The binder covers a patch of a DUF1840 domain-containing protein from Gammaproteobacteria where largely hydrophobic strand residues lie beside loops and helices that carry charged side chains.

Target sequence: MLVTFETQAHANITMFGEVAVTLLKLMGLSGTVPGALLAADVPAALERLRQAVAEQSDVPLDPAREPAAKDTGEERHVSLGHRALPLIKLLEDAAAAGQNVMWDNP

Starting minibinder, 73 residues: SYTPEEQNFIIMVATMTDREVVEFLKEIHEMVKEARDEKVRRMLIAFLRILIEEIGRRGGNTAPYRRMLREVQ

Structure prediction before any mutation:
């Protein structure tokens, strides 16, 4: 399943539904698809997501032991915080422009 | 030259592990085969190209994935 985030203030972002639902929950939302966030609620949701990312980034990343810390072979492992960065930018632009944010399947 | 939506997708793909890139490619390939809306289908094909390019950038063999792309074009 794919989910697309849309706001008038930013180009669309499409991601895996599982990732999208996880990020929505970190924003303090139910994670239902489709859904919307009114412009007035965007700043608070953005701050919740930033806080959640900051807390998780302290644990998952180990720059000194990058391959060994994964212990799953040759894969590059990227924290949930890094996956949140595009959505954070979209929310920042929406907050600055006073615009709603919506998400749905494409 | 990529659309802004495609540029956002490229940024998202850069955050993925090698396994996730391949996994996502396979899921999008299945979605192209089932897509009925032509606008959605074209978007998914563009994303498929982006994923194949990223595999190549990471040093992977793109030949099997380029065959998958040709199957849906």
């Amino acid at each position: 399943m794919l989910v697309t985030f849309e706001t008038q203030a930013h180009a669309n972002i499409t991601m895996f539904g599982e990732v999208a639902v996880t990020l929505l929950k970190l924003m303090g939302l139910s994670g239902t698809v489709p859904g919307a966030l009114l412009a007035a609620d965007v700043p608070a949701a953005l701050e919740r997501l930033r806080q959640a990312v900051a807390e998780q980034s302290d644990v998952p990343l180990d720059p000194a032991r990058e391959p060994a810390a994964k212990d799953t072979g040759e894969e590059r492992h990227v924290s949930l915080g890094h996956r949140a960065l595009p959505l954070i930018k979209l929310l920042e632009d929406a907050a600055a422009a006073g615009q709603n944010v919506m998400w749905d399947n494409p | 030259s990529y659309t802004p939506e495609e540029q956002n997708f490229i940024i998202m793909v850069a955050t993925m592990t090698d396994r996730e890139v391949v996994e996502f490619l396979k899921e999008i390939h299945e979605m192209v085969k089932e897509a009925r809306d032509e606008k959605v289908r074209r978007m998914l094909i563009a994303f498929l190209r982006i994923l194949i390019e990223e595999i190549g950038r990471r040093g992977g063999n793109t030949a099997p994935y380029r065959r998958m792309l040709r199957e849906v074009q």

At the start, binder helix 1 lies against target Ala11, Asn12, Ile13, Met15, His82 and Pro86. Helix 2 meets target Leu2, Phe16, Glu75 and Arg83, while helix 3 reaches Thr14 and Pro106. Every structure and outcome here comes from computation, with nothing measured at the bench. Each mutant is made from the running best, initially the starting design, and compared with it.

## Mutant 1

Glu5→Ile with Phe24→Tyr is predicted to impair binding. Binder Glu5 originally rests against target Asn12, and Phe24 against target Leu2 and Phe16. The mutant cannot be placed reliably, and either the lost carboxylate or a hydroxyl added near hydrophobic side chains could be responsible.

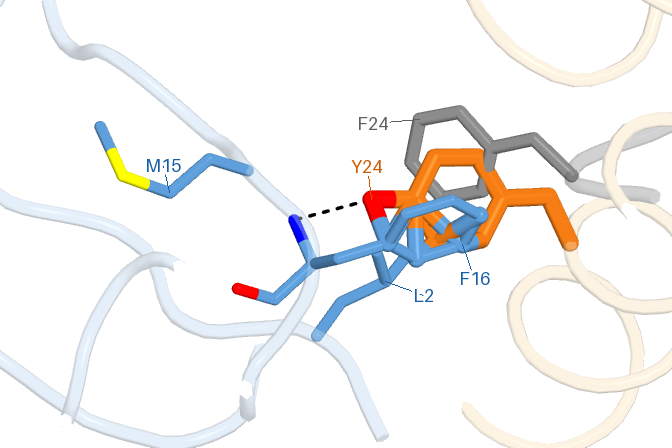
Phe24→Tyr near target Leu2, Met15 and Phe16, with the old side chain gray, the new one orange and target residues blue. Only one of the repeated predictions is pictured each time, with dashes for its possible hydrogen bonds; the description keeps to bonds found in a majority of the models.

## Mutant 2

Met12→Glu with Glu27→Lys underperforms in silico. The first swap puts a charge where the binder meets nonpolar target Met15 and Pro86, and the second reverses one beside target Phe16. Burying glutamate is plausibly costly, but the mutant's binding geometry is uncertain.

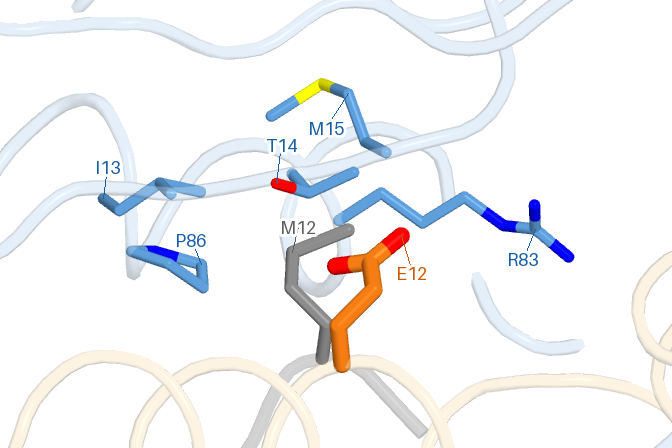
Met12→Glu among target Ile13, Met15, Arg83 and Pro86.

## Mutant 3

Asn8→Phe plus Arg58→Asp gives a predicted loss. Binder Asn8 hydrogen-bonds to the backbone of target Ala11 and Asn12 and touches Ile13, whereas binder Arg58 has no steady partner. A phenyl ring cannot make those bonds, which may explain why no dependable complex emerges.

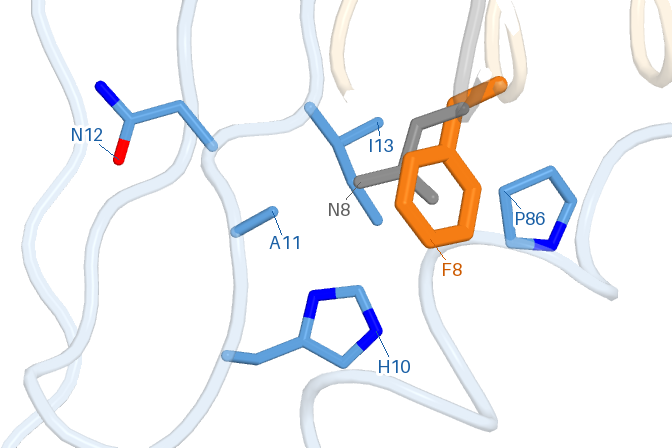
Asn8→Phe beside target Ala11, Asn12 and Ile13.

## Mutant 4

Together, Glu5→Lys and Glu20→Lys are predicted to be damaging. The original glutamates contact target Asn12 and form a salt bridge with target Arg83, respectively. Lys20 might repel that arginine, though the mutant's placement is unresolved and either reversal could matter.

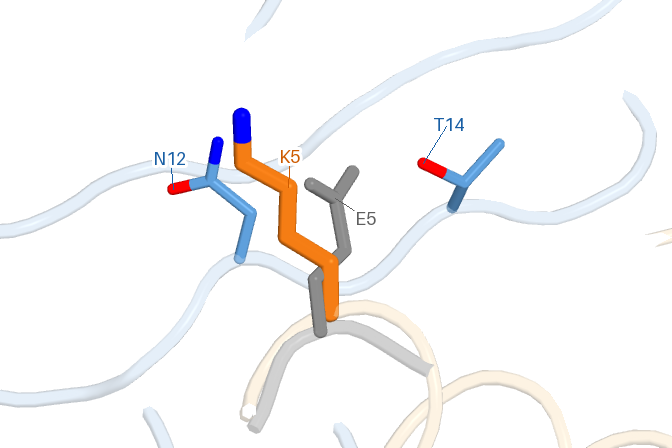
Glu5→Lys overlaid on the earlier design's pose, near target Asn12 and Thr14.

## Mutant 5

Asn8→Arg with Met12→Phe underperforms in silico. Helix 1 trades a short amide bonded to the target backbone, and a flexible chain against target Met15 and Pro86, for bulkier groups. Crowding is a possible cause, with no trustworthy structure to confirm it.

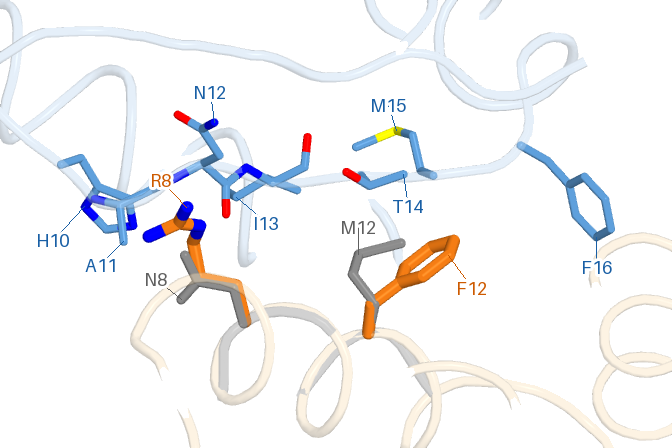
Asn8→Arg and Met12→Phe on the earlier pose, along target His10 to Phe16.

## Mutant 6

Glu5→Ser alone is predicted to impair binding. With the helix 1 side chain beside target Asn12 shortened, the binder no longer docks convincingly. This single swap suggests that glutamate's reach, charge or helix preference matters.

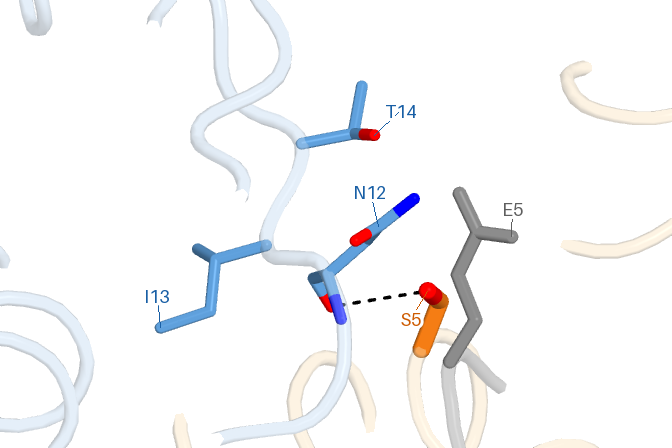
Glu5→Ser beside target Asn12, Ile13 and Thr14.

## Mutant 7

Phe47→Asn brings a predicted loss. The ring on binder helix 3 originally leans on target Thr14, and the mutant has no well-defined placement. A smaller, polar amide probably cannot supply the same nonpolar surface.

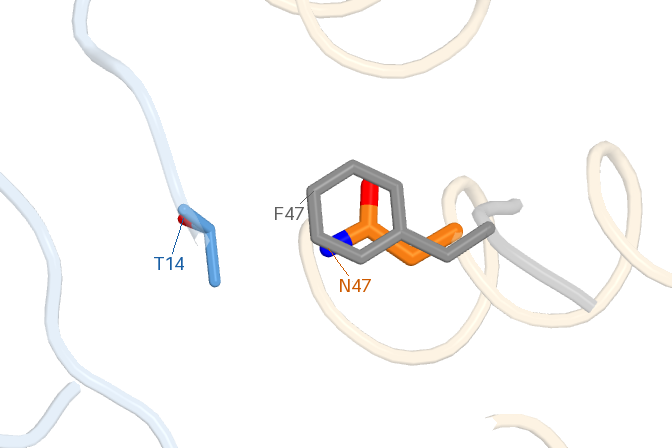
Phe47→Asn next to target Thr14.

## Mutant 8

Glu5→Leu is predicted to be damaging. The binder's position, including its contact with target Asn12, becomes uncertain. Leucine suits helices well, so alongside serine this points toward a need for a long polar or acidic side chain.

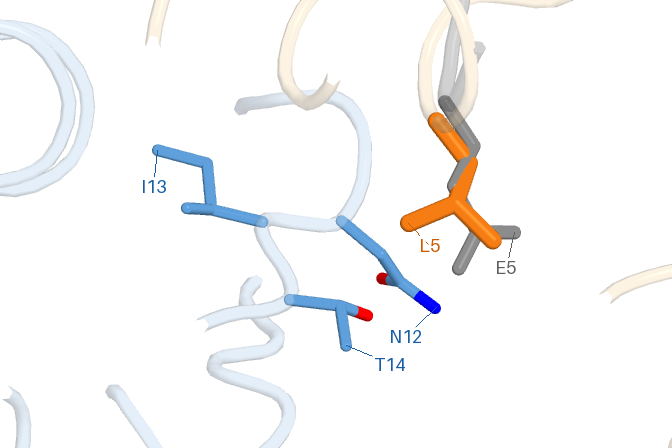
Glu5→Leu on the earlier pose, near target Asn12, Ile13 and Thr14.

## Mutant 9

Pro4→Tyr with Phe47→Thr underperforms in silico. Binder Pro4 only grazes target Ala11, while Phe47 sits against target Thr14. Another small polar residue at 47 may be the problem, but there is no reliable complex and Tyr4 could contribute.

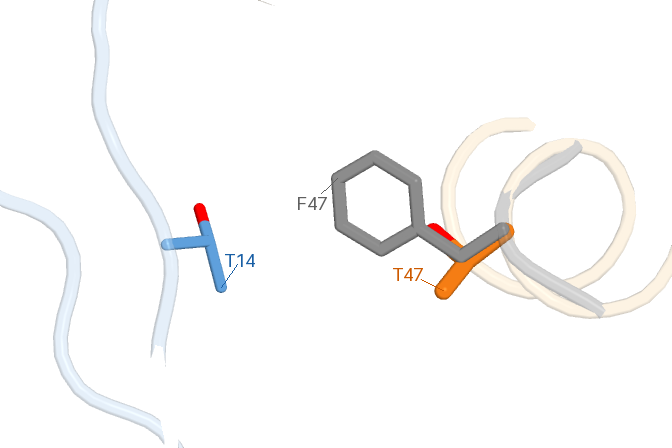
Phe47→Thr on the earlier pose, beside target Thr14.

## Mutant 10

Glu23→Lys is predicted to improve binding and becomes the running best. Glu23, on binder helix 2, has no lasting target contact, whereas lysine forms a salt bridge with target Glu18. Binder Ile28 also settles against target Phe16. Matching the acidic neighbor with a positive charge likely explains the gain.

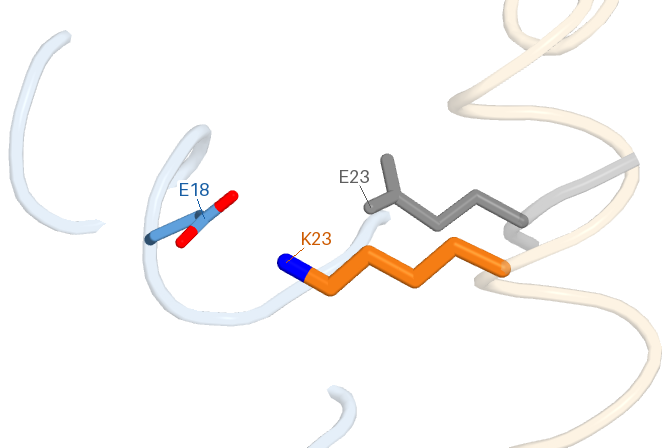
Glu23→Lys near target Glu18.

## Mutant 11

Phe9→Val with Arg19→Pro produces a large predicted loss. In the running best, Phe9 brushes target Thr14 and Arg19 pairs with target Glu75. Proline removes that charge and may distort helix 2, although the uncertain structure leaves the cause open.

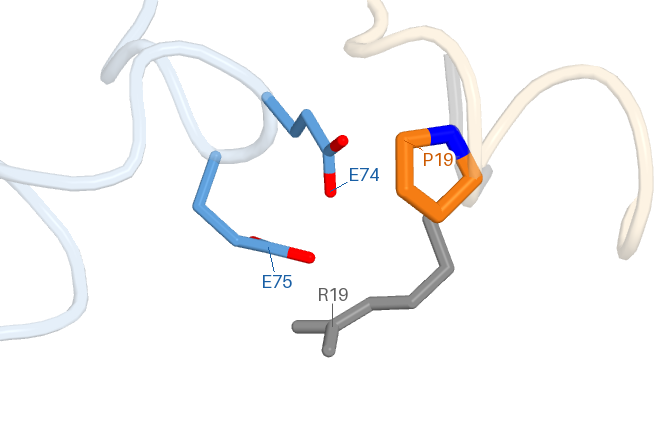
Arg19→Pro on the earlier pose, near target Glu74 and Glu75.

## Mutant 12

Glu5→Leu with Glu20→Tyr is predicted to impair binding severely. Leucine is already unfavorable beside target Asn12 in mutant 8, and tyrosine cannot keep the salt bridge to target Arg83. Both may contribute to the lack of a credible docking arrangement.

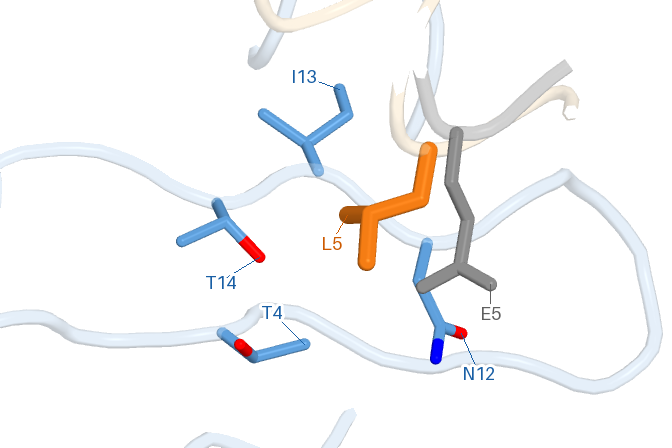
Glu5→Leu on the earlier pose, with target Thr4, Asn12, Ile13 and Thr14.

## Mutant 13

Thr15→Lys plus Phe47→Leu underperforms by a wide margin in silico. Binder Thr15 lies against target His82 and Arg83, where a long cation may be repelled. Leu47 also removes the ring beside target Thr14. The new contacts cannot be read with confidence.

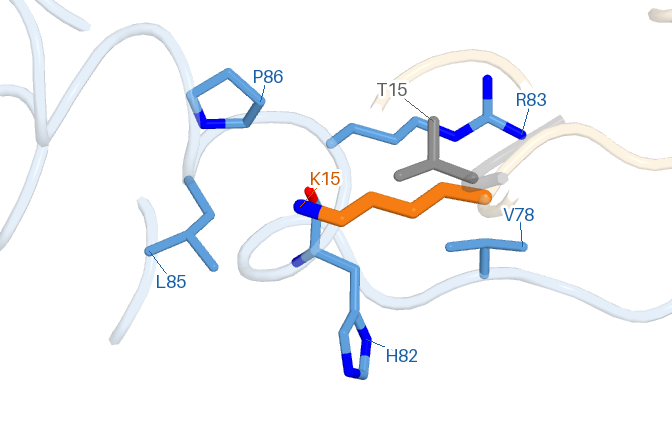
Thr15→Lys on the earlier pose, near target Val78, His82, Arg83 and Pro86.

## Mutant 14

Phe9→Ser with Phe24→Gly produces a large predicted gain, and both swaps enter the running best. Ser9 gives up a faint contact with target Thr14, and Gly24 only skims target Phe16, where the old ring rested. Binder Phe47 shifts from target Thr14 to Leu2 and Phe16, and binder Ile28 gains target Leu2. Removing bulk may let helices 2 and 3 fit this hydrophobic patch better, though neither swap is tested alone.

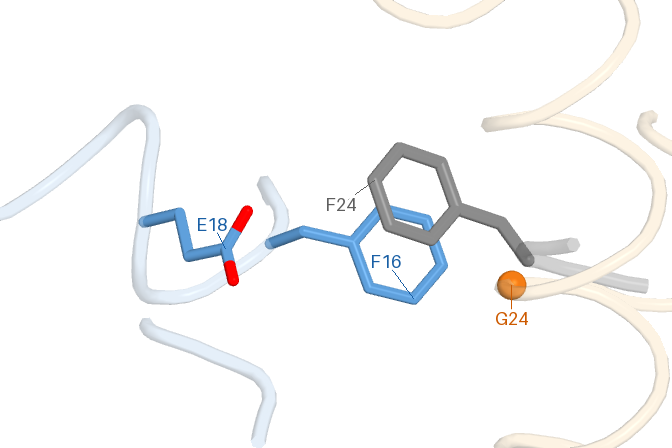
Phe24→Gly near target Phe16 and Glu18.

## Mutant 15

Phe47→Met is predicted to be tolerated, with little change, and the running best keeps Phe47. Methionine contacts target Thr14 instead of Leu2 and Phe16. A long hydrophobic chain appears sufficient in this background, even without an aromatic ring.

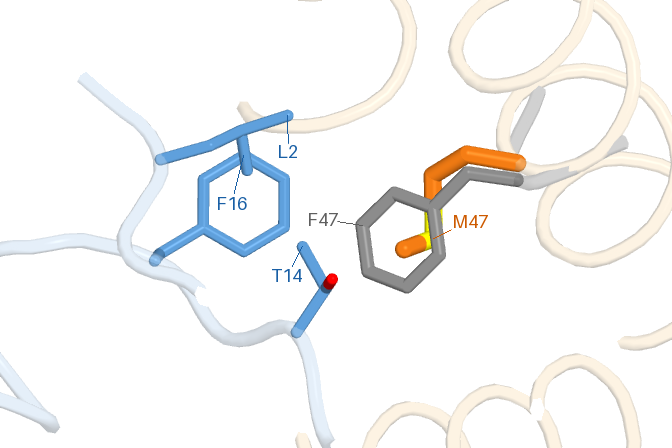
Phe47→Met among target Leu2, Thr14 and Phe16.

## Mutant 16

Glu20→Lys with Leu51→Lys is predicted to be highly damaging. Lys20 replaces the acidic partner of target Arg83, and Lys51 puts a charge where leucine lightly meets target Phe16. Repulsion and charge burial are both plausible, but the binder cannot be positioned reliably.

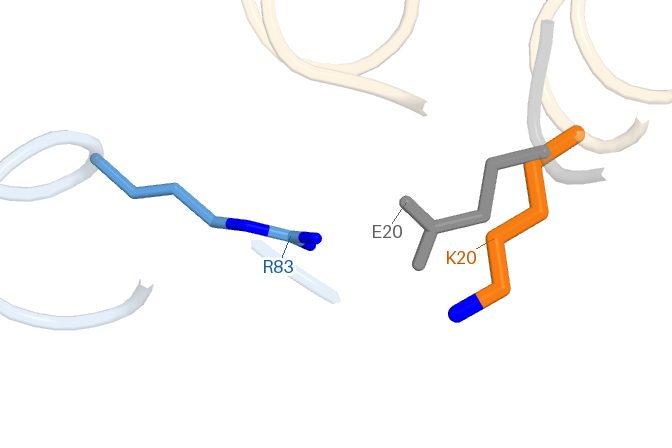
Glu20→Lys on the earlier pose, beside target Arg83.

## Mutant 17

Ser9→Phe with Ile28→Val outperforms the running best in silico and replaces it. Where serine has no stable contact, the restored Phe9 lies against target Thr14 and Phe16. Val28 keeps target Phe16 but loses Leu2. Binder Leu51 now presses on Phe16, while Phe47 trades that contact for target Thr14. The room left by Gly24 may help Phe9 fit, though its effect cannot be separated from that of Val28.

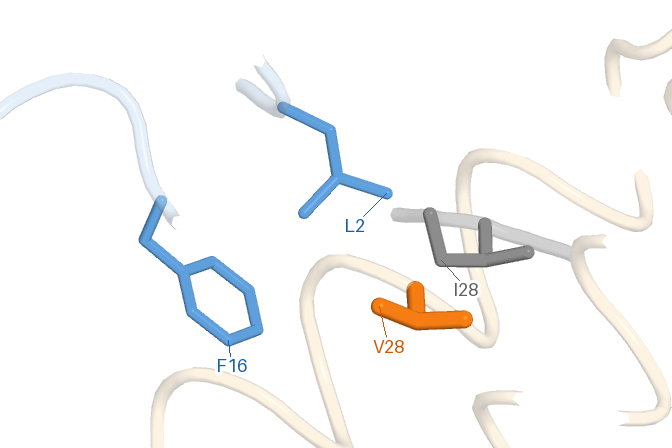
Ile28→Val near target Leu2 and Phe16.

## Mutant 18

Asp18→His with Phe47→Thr gives a predicted loss. His18 removes a like-charge pairing with target Glu74, but also the contact itself. Thr47 scarcely reaches target Leu2, whereas phenylalanine covers Leu2 and Thr14. Lost packing may outweigh both the charge relief and a new hydrogen bond from binder Glu27 to the backbone of target Met1.

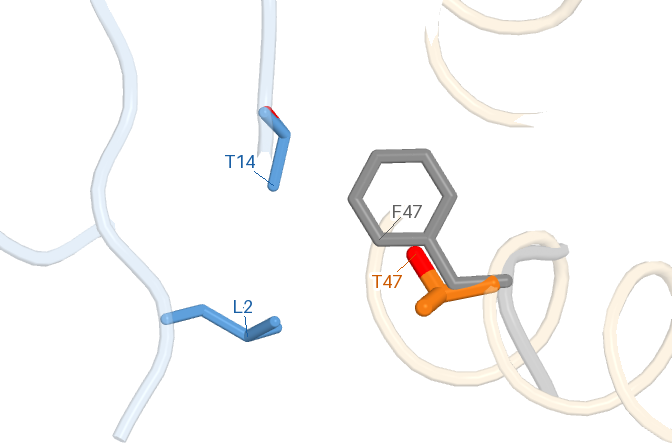
Phe47→Thr near target Leu2 and Thr14.

## The overall best

Mutant 17 ranks highest and far outperforms the start in silico. It carries Glu23→Lys, Phe24→Gly and Ile28→Val, with position 9 back to phenylalanine, and its interface is predicted with confidence.

Final sequence: SYTPEEQNFIIMVATMTDREVVKGLKEVHEMVKEARDEKVRRMLIAFLRILIEEIGRRGGNTAPYRRMLREVQ

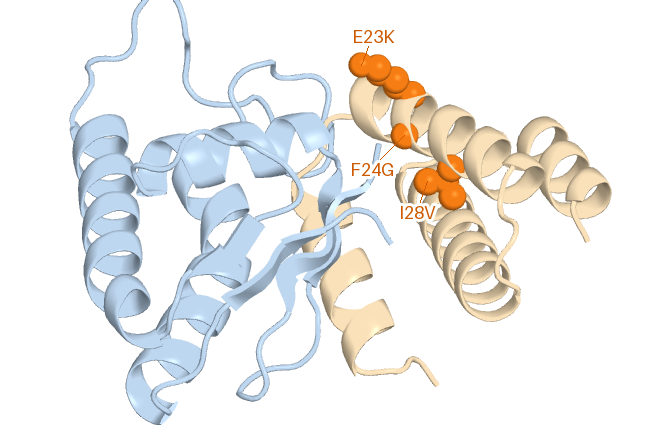
The whole final complex, with the target pale blue, the binder pale orange and side chains that differ from the start as orange spheres.

## What this target wants

The predictions favor a fitted hydrophobic surface over target Leu2, Thr14 and Phe16, supplied by binder Phe9, Met16, Val28, Met31, Phe47 and Leu51. Position 47 suits a large nonpolar side chain, either phenylalanine or methionine. The leading designs have glycine at 24, which suggests that leaving room beside target Phe16 helps. Binder Met12 extends the nonpolar contact to target Ile13, Met15 and Pro86, while Val40 and Met43, never varied, cover target Pro106.

Around this patch, the favored designs match charges, with binder Lys23 opposite target Glu18 and binder Glu20 opposite target Arg83. They also keep Glu5 beside target Asn12, Asn8 bonded to that residue's backbone, and a compact Thr15 against target Arg83.

Single swaps argue against serine or leucine at binder position 5 and asparagine at 47. With less certainty, paired swaps disfavor bulky groups at 8, charge or a ring at 12, lysine at 15, 20 or 51, proline at 19 and threonine at 47.